# Residue by residue: a nanobody against a polyketide cyclase

The target is a polyketide cyclase from unclassified Candidatus Omnitrophota.

Target sequence: MSNHYHFVTRWRMEGEAAVVYDLLTDPLHYERWWRGPMLKVQELKAPDERGLNQTVCFQMKGGRLPYSLKWESRCIELNKPYYFVSEVNGDFFGKGAWTFKQDGPWVDITFDWDVRVQKPAIRYFSFLLRLFFVANHNWVMRTWQESLHRELIKISRTGS

Starting nanobody, numbered sequentially from its first residue, as is the target: QVQLQESGGGLVQTGGSLRLSCKASGRTSSIYFMAWSRQAPGKQREFVASIFWKSGTAYYSGSVKGRFTVSRDNAKETVYLQMNDLKPEDSAVYYCAADLYYPGSSRSGDDLYWGRGTQVTVSS

Modelled complex:
């Protein structure tokens, strides 16, 4: 039984790819707009002049179970505003990749989360607990989408 | 606390150009984004443009996209609005706004800090 998970999530919302990119890469303001299951977001290392090597520590609730997931995400590749790729280590090990494609007034957003779960309590889950983990991931992504959409509307409608 | 002061307004002919400035003072290190809005007599205030303070990424209303450019200079704590190809319908009081980040804050657009405005009049 593999501890490997590969999720591909696709969003579509009105906006500009560059704005979405900035919202997803600015840990200083995550508390402002993304409040779902995230317990802590802390920048450990600022990006260099090219935006690389930005390192962020994430801590997230494990749903209704009495645990949390903690990992570090380091930006290893980017081309603003088209994509950025992070290498993750900690309770997750692998890569997360965001891709953005502008389609007129719409932006198509893809998140590719390709990781092994390294937390001992989760690593050897029964089939039912694995289904819960998948469902929890999908719920997290939906709440993230909703929060991002609200922030995009706020930024594009300031003073209206 | 942030205080905003607009300048650069005035009278200009149709097709002309004008550059507005907005100087920020006070706790400017907390600025998340800055914006320009405008209000013509008898009309509601409308969004013109916004810019992320850190990245400089900008967003425009449809009515000004392609004609107006917003920019910022973090060292001077100033945001600019370059207005080209001005039309009589661009005549309004232009307001600068700042949105600040505070830990734990959830903010609507009504929580902005506003300047006093600067008049732009475009004659035919």
């Amino acid at each position: 039984m593999s501890n490997h998970y590969h999720f591909v999530t696709r969003w579509r919302m009105e906006g500009e790819a560059a704005v979405v990119y900035d919202l997803l890469t600015d840990p200083l303001h995550y508390e402002r707009w993304w409040r779902g299951p995230m317990l802590k977001v802390q920048e450990l290392k600022a990006p260099d002049e090219r935006g690389l090597n930005q390192t962020v520590c994430f801590q997230m609730k494990g749903g209704r179970l009495p645990y949390s997931l903690k990992w570090e995400s380091r930006c290893i590749e980017l081309n603003k505003p088209y994509y950025f790729v992070s290498e993750v280590n900690g309770d997750f090990f692998g890569k997360g990749a965001w891709t953005f494609k502008q389609d007129g007034p719409w932006v198509d957003i893809t998140f590719d989360w390709d990781v092994r779960v390294q937390k001992p309590a989760i690593r050897y889950f029964s089939f039912l607990l694995r289904l819960f983990f998948v469902a929890n991931h999908n719920w997290v992504m939906r709440t993230w989408q909703e929060s991002l959409h609200r922030e995009l509307i706020k930024i594009s409608r300031t003073g209206s | 606390q942030v205080q905003l002061q607009e300048s650069g307004g005035g009278l200009v002919q149709t097709g002309g150009s004008l550059r507005l400035s907005c100087k920020a003072s006070g706790r400017t290190s907390s600025i998340y984004f800055m914006a320009w809005s405008r209000q013509a007599p008898g009309k509601q205030r409308e969004f013109v443009a916004s810019i992320f303070w850190k990245s400089g990424t900008a967003y425009y209303s449809g009515s000004v996209k392609g004609r107006f450019t917003v920019s910022r200079d973090n060292a001077k704590e100033t945001v600019y609005l370059q207005m080209n190809d001005l039309k009589p319908e661009d005549s309004a009081v232009y307001y600068c706004a700042a949105d600040l980040y505070y830990p734990g804050s959830s903010r609507s657009g009504d929580d902005l800090y506003w300047g006093r405005g600067t008049q732009v009049t475009v004659s035919s």

Every structure and every binding outcome below is a model's prediction, not a measurement, and experiments could disagree.

## Y32W/D99Y

The prediction puts a flag on Y32W/D99Y: possible affinity loss. The best design so far remains the starting one. In it, binder Y32, in CDR1, lies against target H29 and R32, while binder D99, in CDR3, forms a salt bridge with target R32. The variant's pose is too uncertain to show what replaces these contacts. One likely factor is charge: tyrosine at 99 cannot offer the negative partner that R32 had. The two substitutions came together, so their shares cannot be separated.

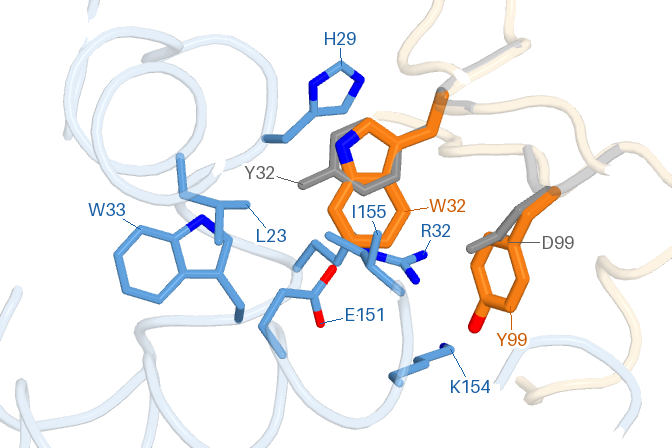
Close-up of Y32W/D99Y laid onto the earlier design's pose, with old side chains gray, new ones orange and target residues, including H29, R32 and K154, blue. Here and below, any dashes link polar atoms that lie close in one sampled model; the description keeps to bonds found in a majority of the models.

## T57N/Y101K

It seems that T57N/Y101K, when placed in the best design so far, is unfavorable to predicted binding. Neither substitution is kept. Binder T57, in CDR2, touches target A18 and hydrogen-bonds to D22 and K80. Binder Y101, in CDR3, rests on target H29, E31 and R32 and hydrogen-bonds to E31. The model gives no dependable placement for either new side chain. Lysine at 101 removes an aromatic ring and brings a positive charge near R32, which may hurt, though T57N could also contribute.

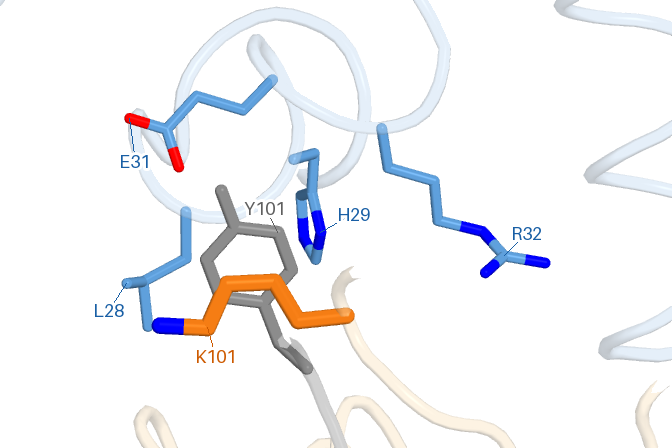
Close-up of Y101K, with target residues L28, H29, E31 and R32.

## D110S

D110S / the target: favorable, by prediction. The variant becomes the best design so far, and S110 is carried forward. Position 110 lies in CDR3, and neither the old aspartate nor the new serine holds a lasting contact with the target. The substitution swaps a negative charge for a small, neutral, polar group, but the contacts do not explain the gain.

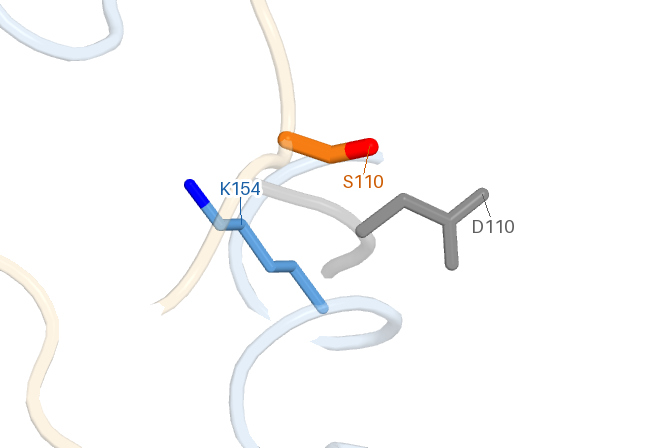
Close-up of D110S, the old binder laid onto the new pose, with target residue K154.

## S55E

Following S55E, this binder is expected to bind the target far less tightly. The best design so far keeps S55. This CDR2 serine hydrogen-bonds to target D22, and target D26 is also nearby. No reliable pose emerges for the glutamate. A small, neutral side chain can sit beside these acids, whereas a larger, negatively charged one is probably repelled by them. As the only substitution here, S55E accounts for the whole predicted loss.

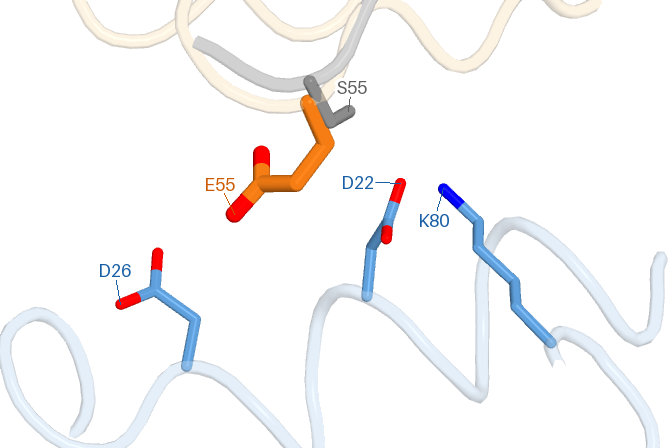
Close-up of S55E laid onto the earlier design's pose, with target residues D22, D26 and K80.

## F33R/K54R

The prediction puts a flag on F33R/K54R: possible affinity gain. Both substitutions are carried forward. In CDR1, binder F33 rested on target I155. R33 still does, and it also touches T158 and hydrogen-bonds to it, although its positive charge comes near that of target R32. In CDR2, K54 had no lasting contact, while R54 forms salt bridges with target D26 and E43. Some contacts disappear elsewhere, including the salt bridge between binder D99 and target K154. The new polar and charged contacts plausibly outweigh those losses, but the pair does not show which arginine matters more.

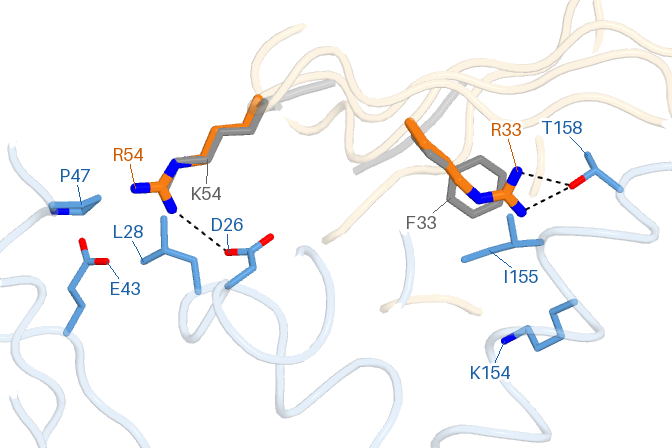
Close-up of F33R/K54R, with target residues including D26, E43, I155 and T158.

## F52L/Y101F

It seems that F52L/Y101F, when placed in the best design so far, is unfavorable to predicted binding. Neither substitution is kept. Binder F52, in CDR2, lies against target V19, L23 and I155; L52 touches only D22. In CDR3, F101 keeps the tyrosine's contacts with target H29, E31 and R32 but loses the hydrogen bond to E31. The smaller side chain at 52 and the missing hydroxyl at 101 are both plausible causes, and the variant does not separate them. Hydrogen bonds also shift elsewhere, some gained and some lost.

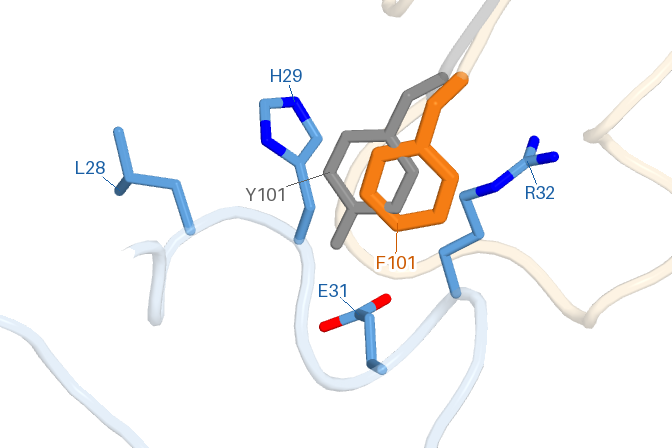
Close-up of Y101F, with target residues L28, H29, E31 and R32.

## A58T/D99E

A58T/D99E / the target: favorable, by prediction. Both substitutions are carried forward. Binder A58, in CDR2, had no lasting contact, and T58 only grazes target V19. In CDR3, D99 paired with target R32; E99 keeps that salt bridge and adds one with K154, despite lying near the like-charged E151. The longer acid may serve this basic pair better. Binder Y32 also gains a hydrogen bond to R32, and T57 now touches V19. Because A58T came along, the gain cannot be assigned to E99 alone.

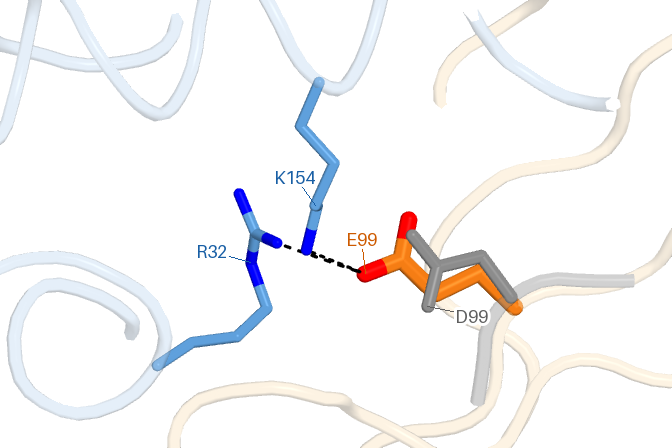
Close-up of D99E, with target residues R32 and K154.

## Y101L

Following Y101L, this binder is expected to bind the target far less tightly. The best design so far keeps Y101. That CDR3 tyrosine covers target H29, E31 and R32 and hydrogen-bonds to E31. The leucine has no trustworthy modelled position. It is greasy but has neither an aromatic ring nor a hydroxyl, and this mostly polar, charged patch probably misses one or both. Here position 101 is tested alone, so the predicted loss belongs to it.

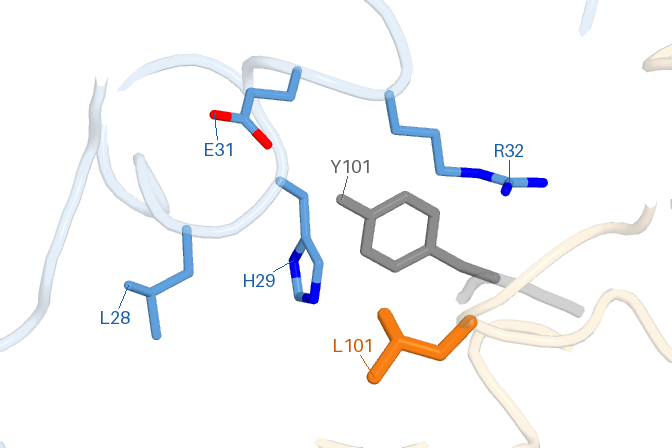
Close-up of Y101L, with target residues L28, H29, E31 and R32.

## R33T

The prediction puts a flag on R33T: possible affinity loss, and a large one. R33 stays. This CDR1 arginine lies against target I155 and hydrogen-bonds to T158. Threonine is polar too, but much shorter and uncharged, and the model cannot settle its pose. It probably cannot cover the same ground. The test also shows that R33 matters to the best design so far, even with its positive charge in the neighborhood of target R32.

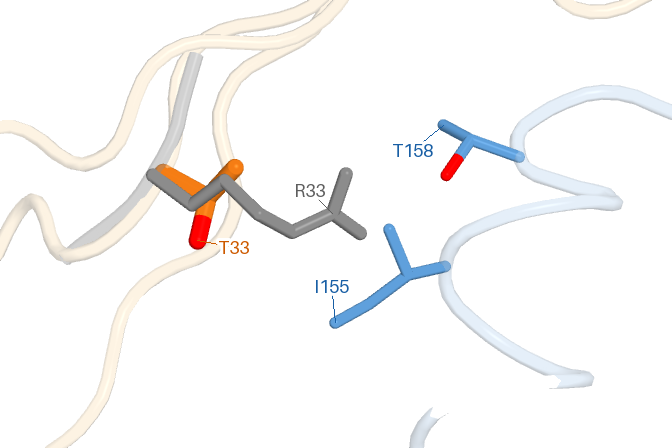
Close-up of R33T laid onto the earlier design's pose, with target residues I155 and T158.

## S108W

It seems that S108W, when placed in the best design so far, is highly unfavorable to predicted binding. S108 is kept. This small CDR3 residue hydrogen-bonds to target R35. Tryptophan is far larger and cannot easily stand in for a serine at a close contact, so crowding is a likely reason. The variant's pose is too unsure to confirm it.

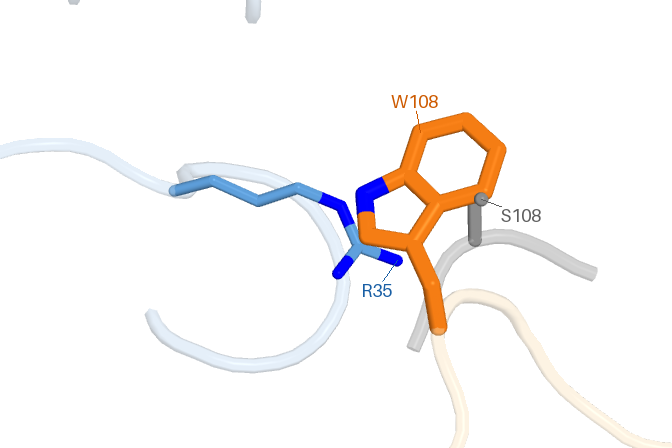
Close-up of S108W laid onto the earlier design's pose, with target residue R35.

## S108N

S108N / the target: favorable, by prediction. N108 is carried forward. At this CDR3 position, the serine's hydrogen bond to target R35 is lost, and the asparagine lies against target R32 instead. Binder R33 also gives up its contact with I155. Asparagine stays polar and neutral while reaching a little further than serine, which may suit this arginine-rich edge.

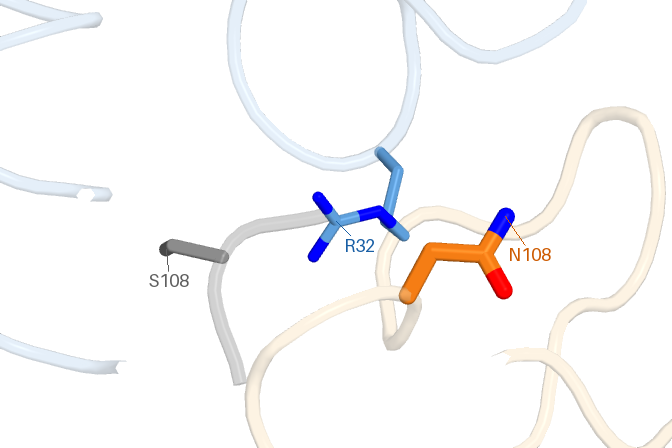
Close-up of S108N, the old binder laid onto the new pose, with target residue R32.

## A97P

Following A97P, this binder is expected to bind the target more tightly. P97 is carried forward. Position 97 opens CDR3, and neither alanine nor proline has a lasting contact with the target. Small shifts appear elsewhere: binder S37 now touches target G159, and binder R45 trades its contact with G159 for a hydrogen bond to that residue's backbone. R33 again lies near the like-charged R32. These changes do not clearly explain the gain.

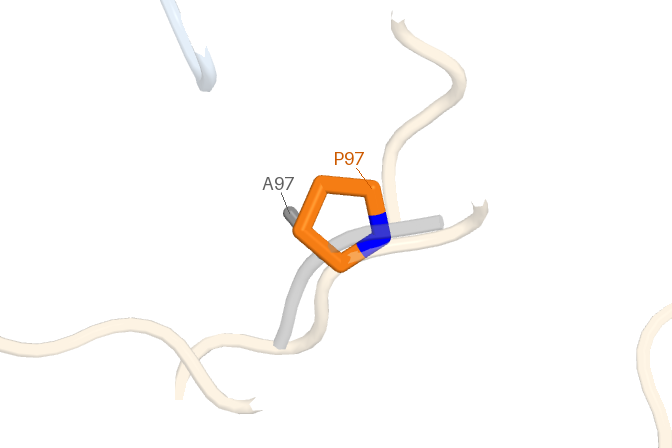
Close-up of A97P, where no target residue is close enough to be drawn.

## Y59H

The prediction puts a flag on Y59H: possible no-op for affinity. The best design so far keeps Y59. This CDR2 tyrosine touches target E16, V19 and S156. Histidine stays against E16 and V19 and gains a hydrogen bond to E16, but loses S156. The gain and the loss may roughly cancel.

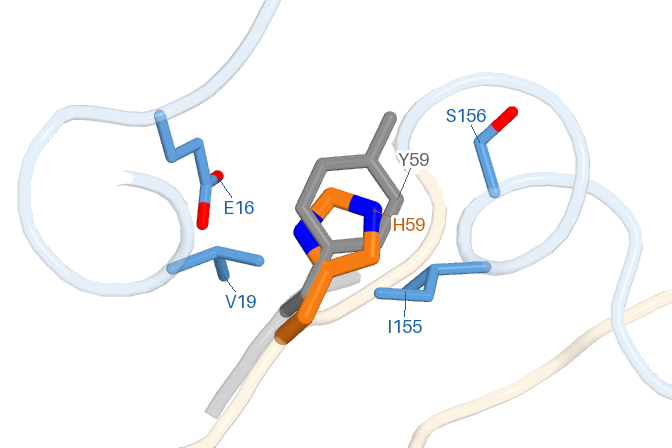
Close-up of Y59H, with target residues E16, V19, I155 and S156.

## S105D

It seems that S105D, when placed in the best design so far, is inconsequential for predicted binding. S105 stays. This CDR3 serine has only a marginal contact with target R35, and the aspartate has no lasting one. A negative charge might have been drawn to an arginine, but none of the modelled contacts shows that happening.

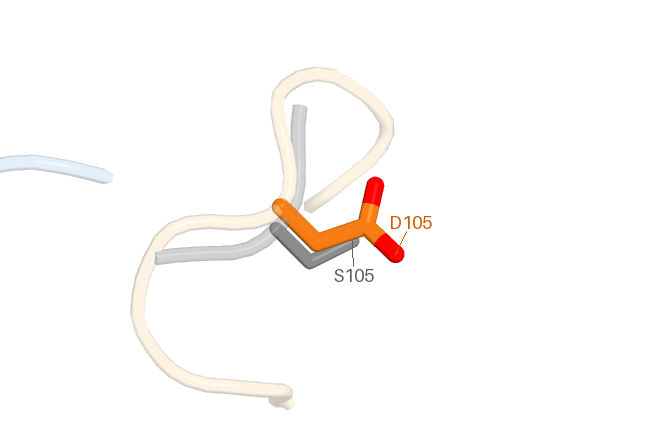
Close-up of S105D, where no target residue is close enough to be drawn.

## Y32W/L112F

Y32W/L112F / the target: highly unfavorable, by prediction. The best design so far keeps Y32 and L112. Binder Y32, in CDR1, touches target H29 and R32 and now hydrogen-bonds to R32; binder L112, in CDR3, rests on target T158. Neither replacement can be placed with confidence. Both are bulkier, and tryptophan lacks tyrosine's hydroxyl, so crowding or lost polarity may be to blame. The pair does not say which substitution does the damage.

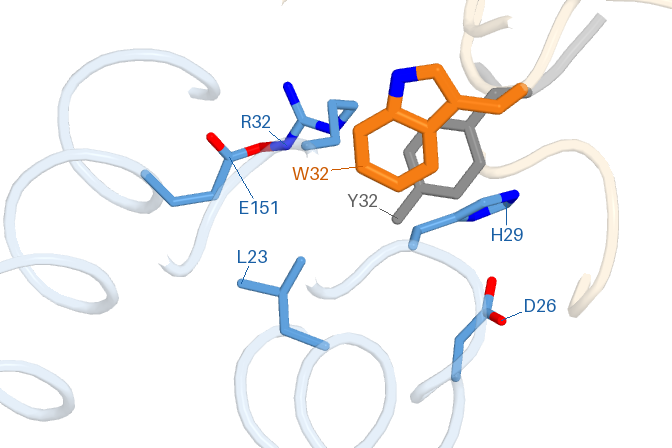
Close-up of Y32W, with target residues including H29, R32 and E151.

## S106G

Following S106G, this binder is expected to bind the target about as tightly as the best design so far, which keeps S106. The CDR3 serine makes only slight contact with target R35, while the glycine's backbone hydrogen-bonds to target E31. Nearby, binder N108 gains a hydrogen bond to R35, but Y101 loses one to the backbone of L28, and the backbone of G109 loses one to K154. These exchanges may offset one another.

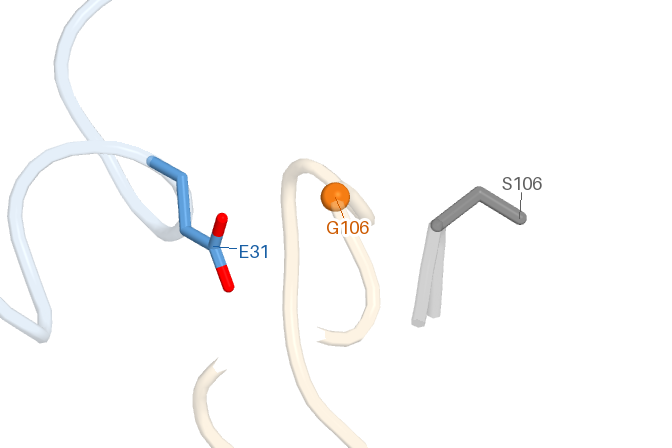
Close-up of S106G, the old binder laid onto the new pose, with target residue E31.

## F52Y/Y59K

The prediction puts a flag on F52Y/Y59K: possible affinity loss, and a large one. Neither substitution is kept. In CDR2, binder F52 lies against target V19 and L23, and Y59 touches E16, V19 and S156. The variant yields no pose firm enough to interpret. Tyrosine's added hydroxyl may sit poorly against greasy V19 and L23. Lysine at 59 could in principle attract E16, but it gives up the aromatic ring. The two effects remain entangled.

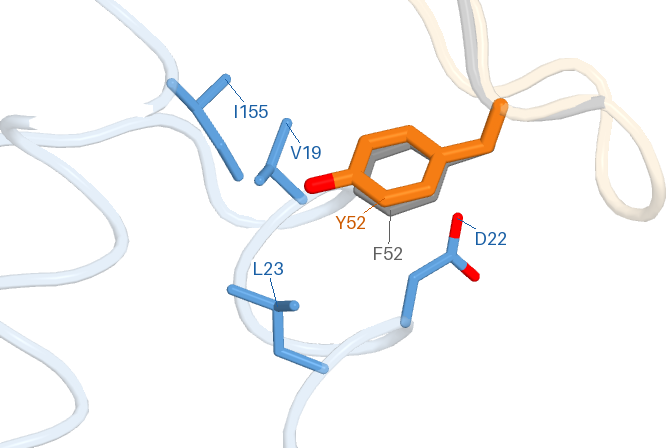
Close-up of F52Y laid onto the earlier design's pose, with target residues V19, D22, L23 and I155.

## Y59N/P103N

It seems that Y59N/P103N, when placed in the best design so far, is inconsequential for predicted binding. Y59 and P103 stay. In CDR2, N59 touches only target V19, where the tyrosine also reached E16 and S156. In CDR3, P103 had a fleeting contact with target E31, and N103 has none that lasts. Binder E99 gains a hydrogen bond to H29, while Y32 loses its contact with R32. Gains elsewhere may compensate for the smaller side chain at 59.

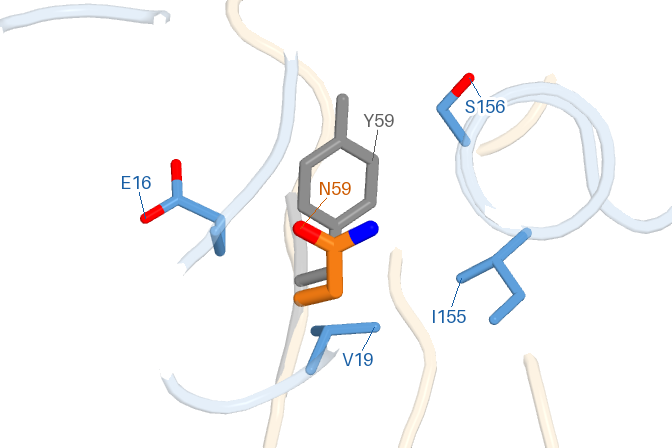
Close-up of Y59N, with target residues E16, V19, I155 and S156.

## The overall best design

The overall best is the A97P variant, which combines D110S, F33R, K54R, A58T, D99E, S108N and A97P. It is predicted to bind far more tightly than the starting nanobody.

Final sequence: QVQLQESGGGLVQTGGSLRLSCKASGRTSSIYRMAWSRQAPGKQREFVASIFWRSGTTYYSGSVKGRFTVSRDNAKETVYLQMNDLKPEDSAVYYCPAELYYPGSSRNGSDLYWGRGTQVTVSS

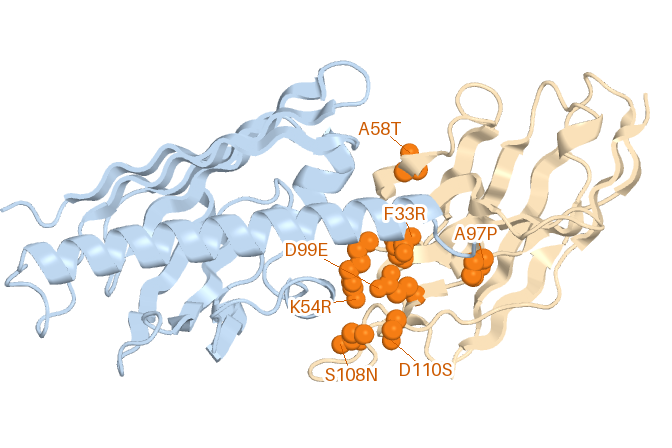
The whole final complex, with the target pale blue, the binder pale orange and the side chains that differ from the start shown as orange spheres.

## What this target wants from a binder

The predictions favor a negative charge facing target R32 and K154. Glutamate at binder position 99 fills that role, although its gain arrived together with A58T. Beside it, tyrosine at 101 is the clearest aromatic requirement: leucine alone is predicted to be far worse, and phenylalanine and lysine each appear in weaker variants. Tyrosine at 32 also looks worth keeping, since tryptophan loses twice, though never on its own.

Position 33 favors a long, polar arginine that can reach target I155 and T158; threonine is predicted to be far worse. At 55, the predictions favor a small, neutral, polar side chain and argue against adding an acid near target D22 and D26. At 52, phenylalanine suits greasy V19 and L23 better than the alternatives appear to, but leucine and tyrosine were both tried in company.

Position 108 favors modest size and polarity: asparagine is predicted to improve on serine, while tryptophan is far worse. Position 59 is more forgiving, accepting histidine alone and asparagine alongside P103N, but lysine there remains doubtful because it came with F52Y. Positions 105 and 106 tolerate the single changes tried.

Some lessons are less certain. Arginine at 54 was first modelled in salt bridges with target D26 and E43, but these are absent from the final interface, and its own contribution was never isolated. Serine at 110 and proline at 97 are predicted to help without touching the target, a reminder that contacts alone do not account for every gain. Overall, the predictions favor matching charge and size to each spot, and avoiding bulk at 108, added acid at 55 and loss of the tyrosine at 101.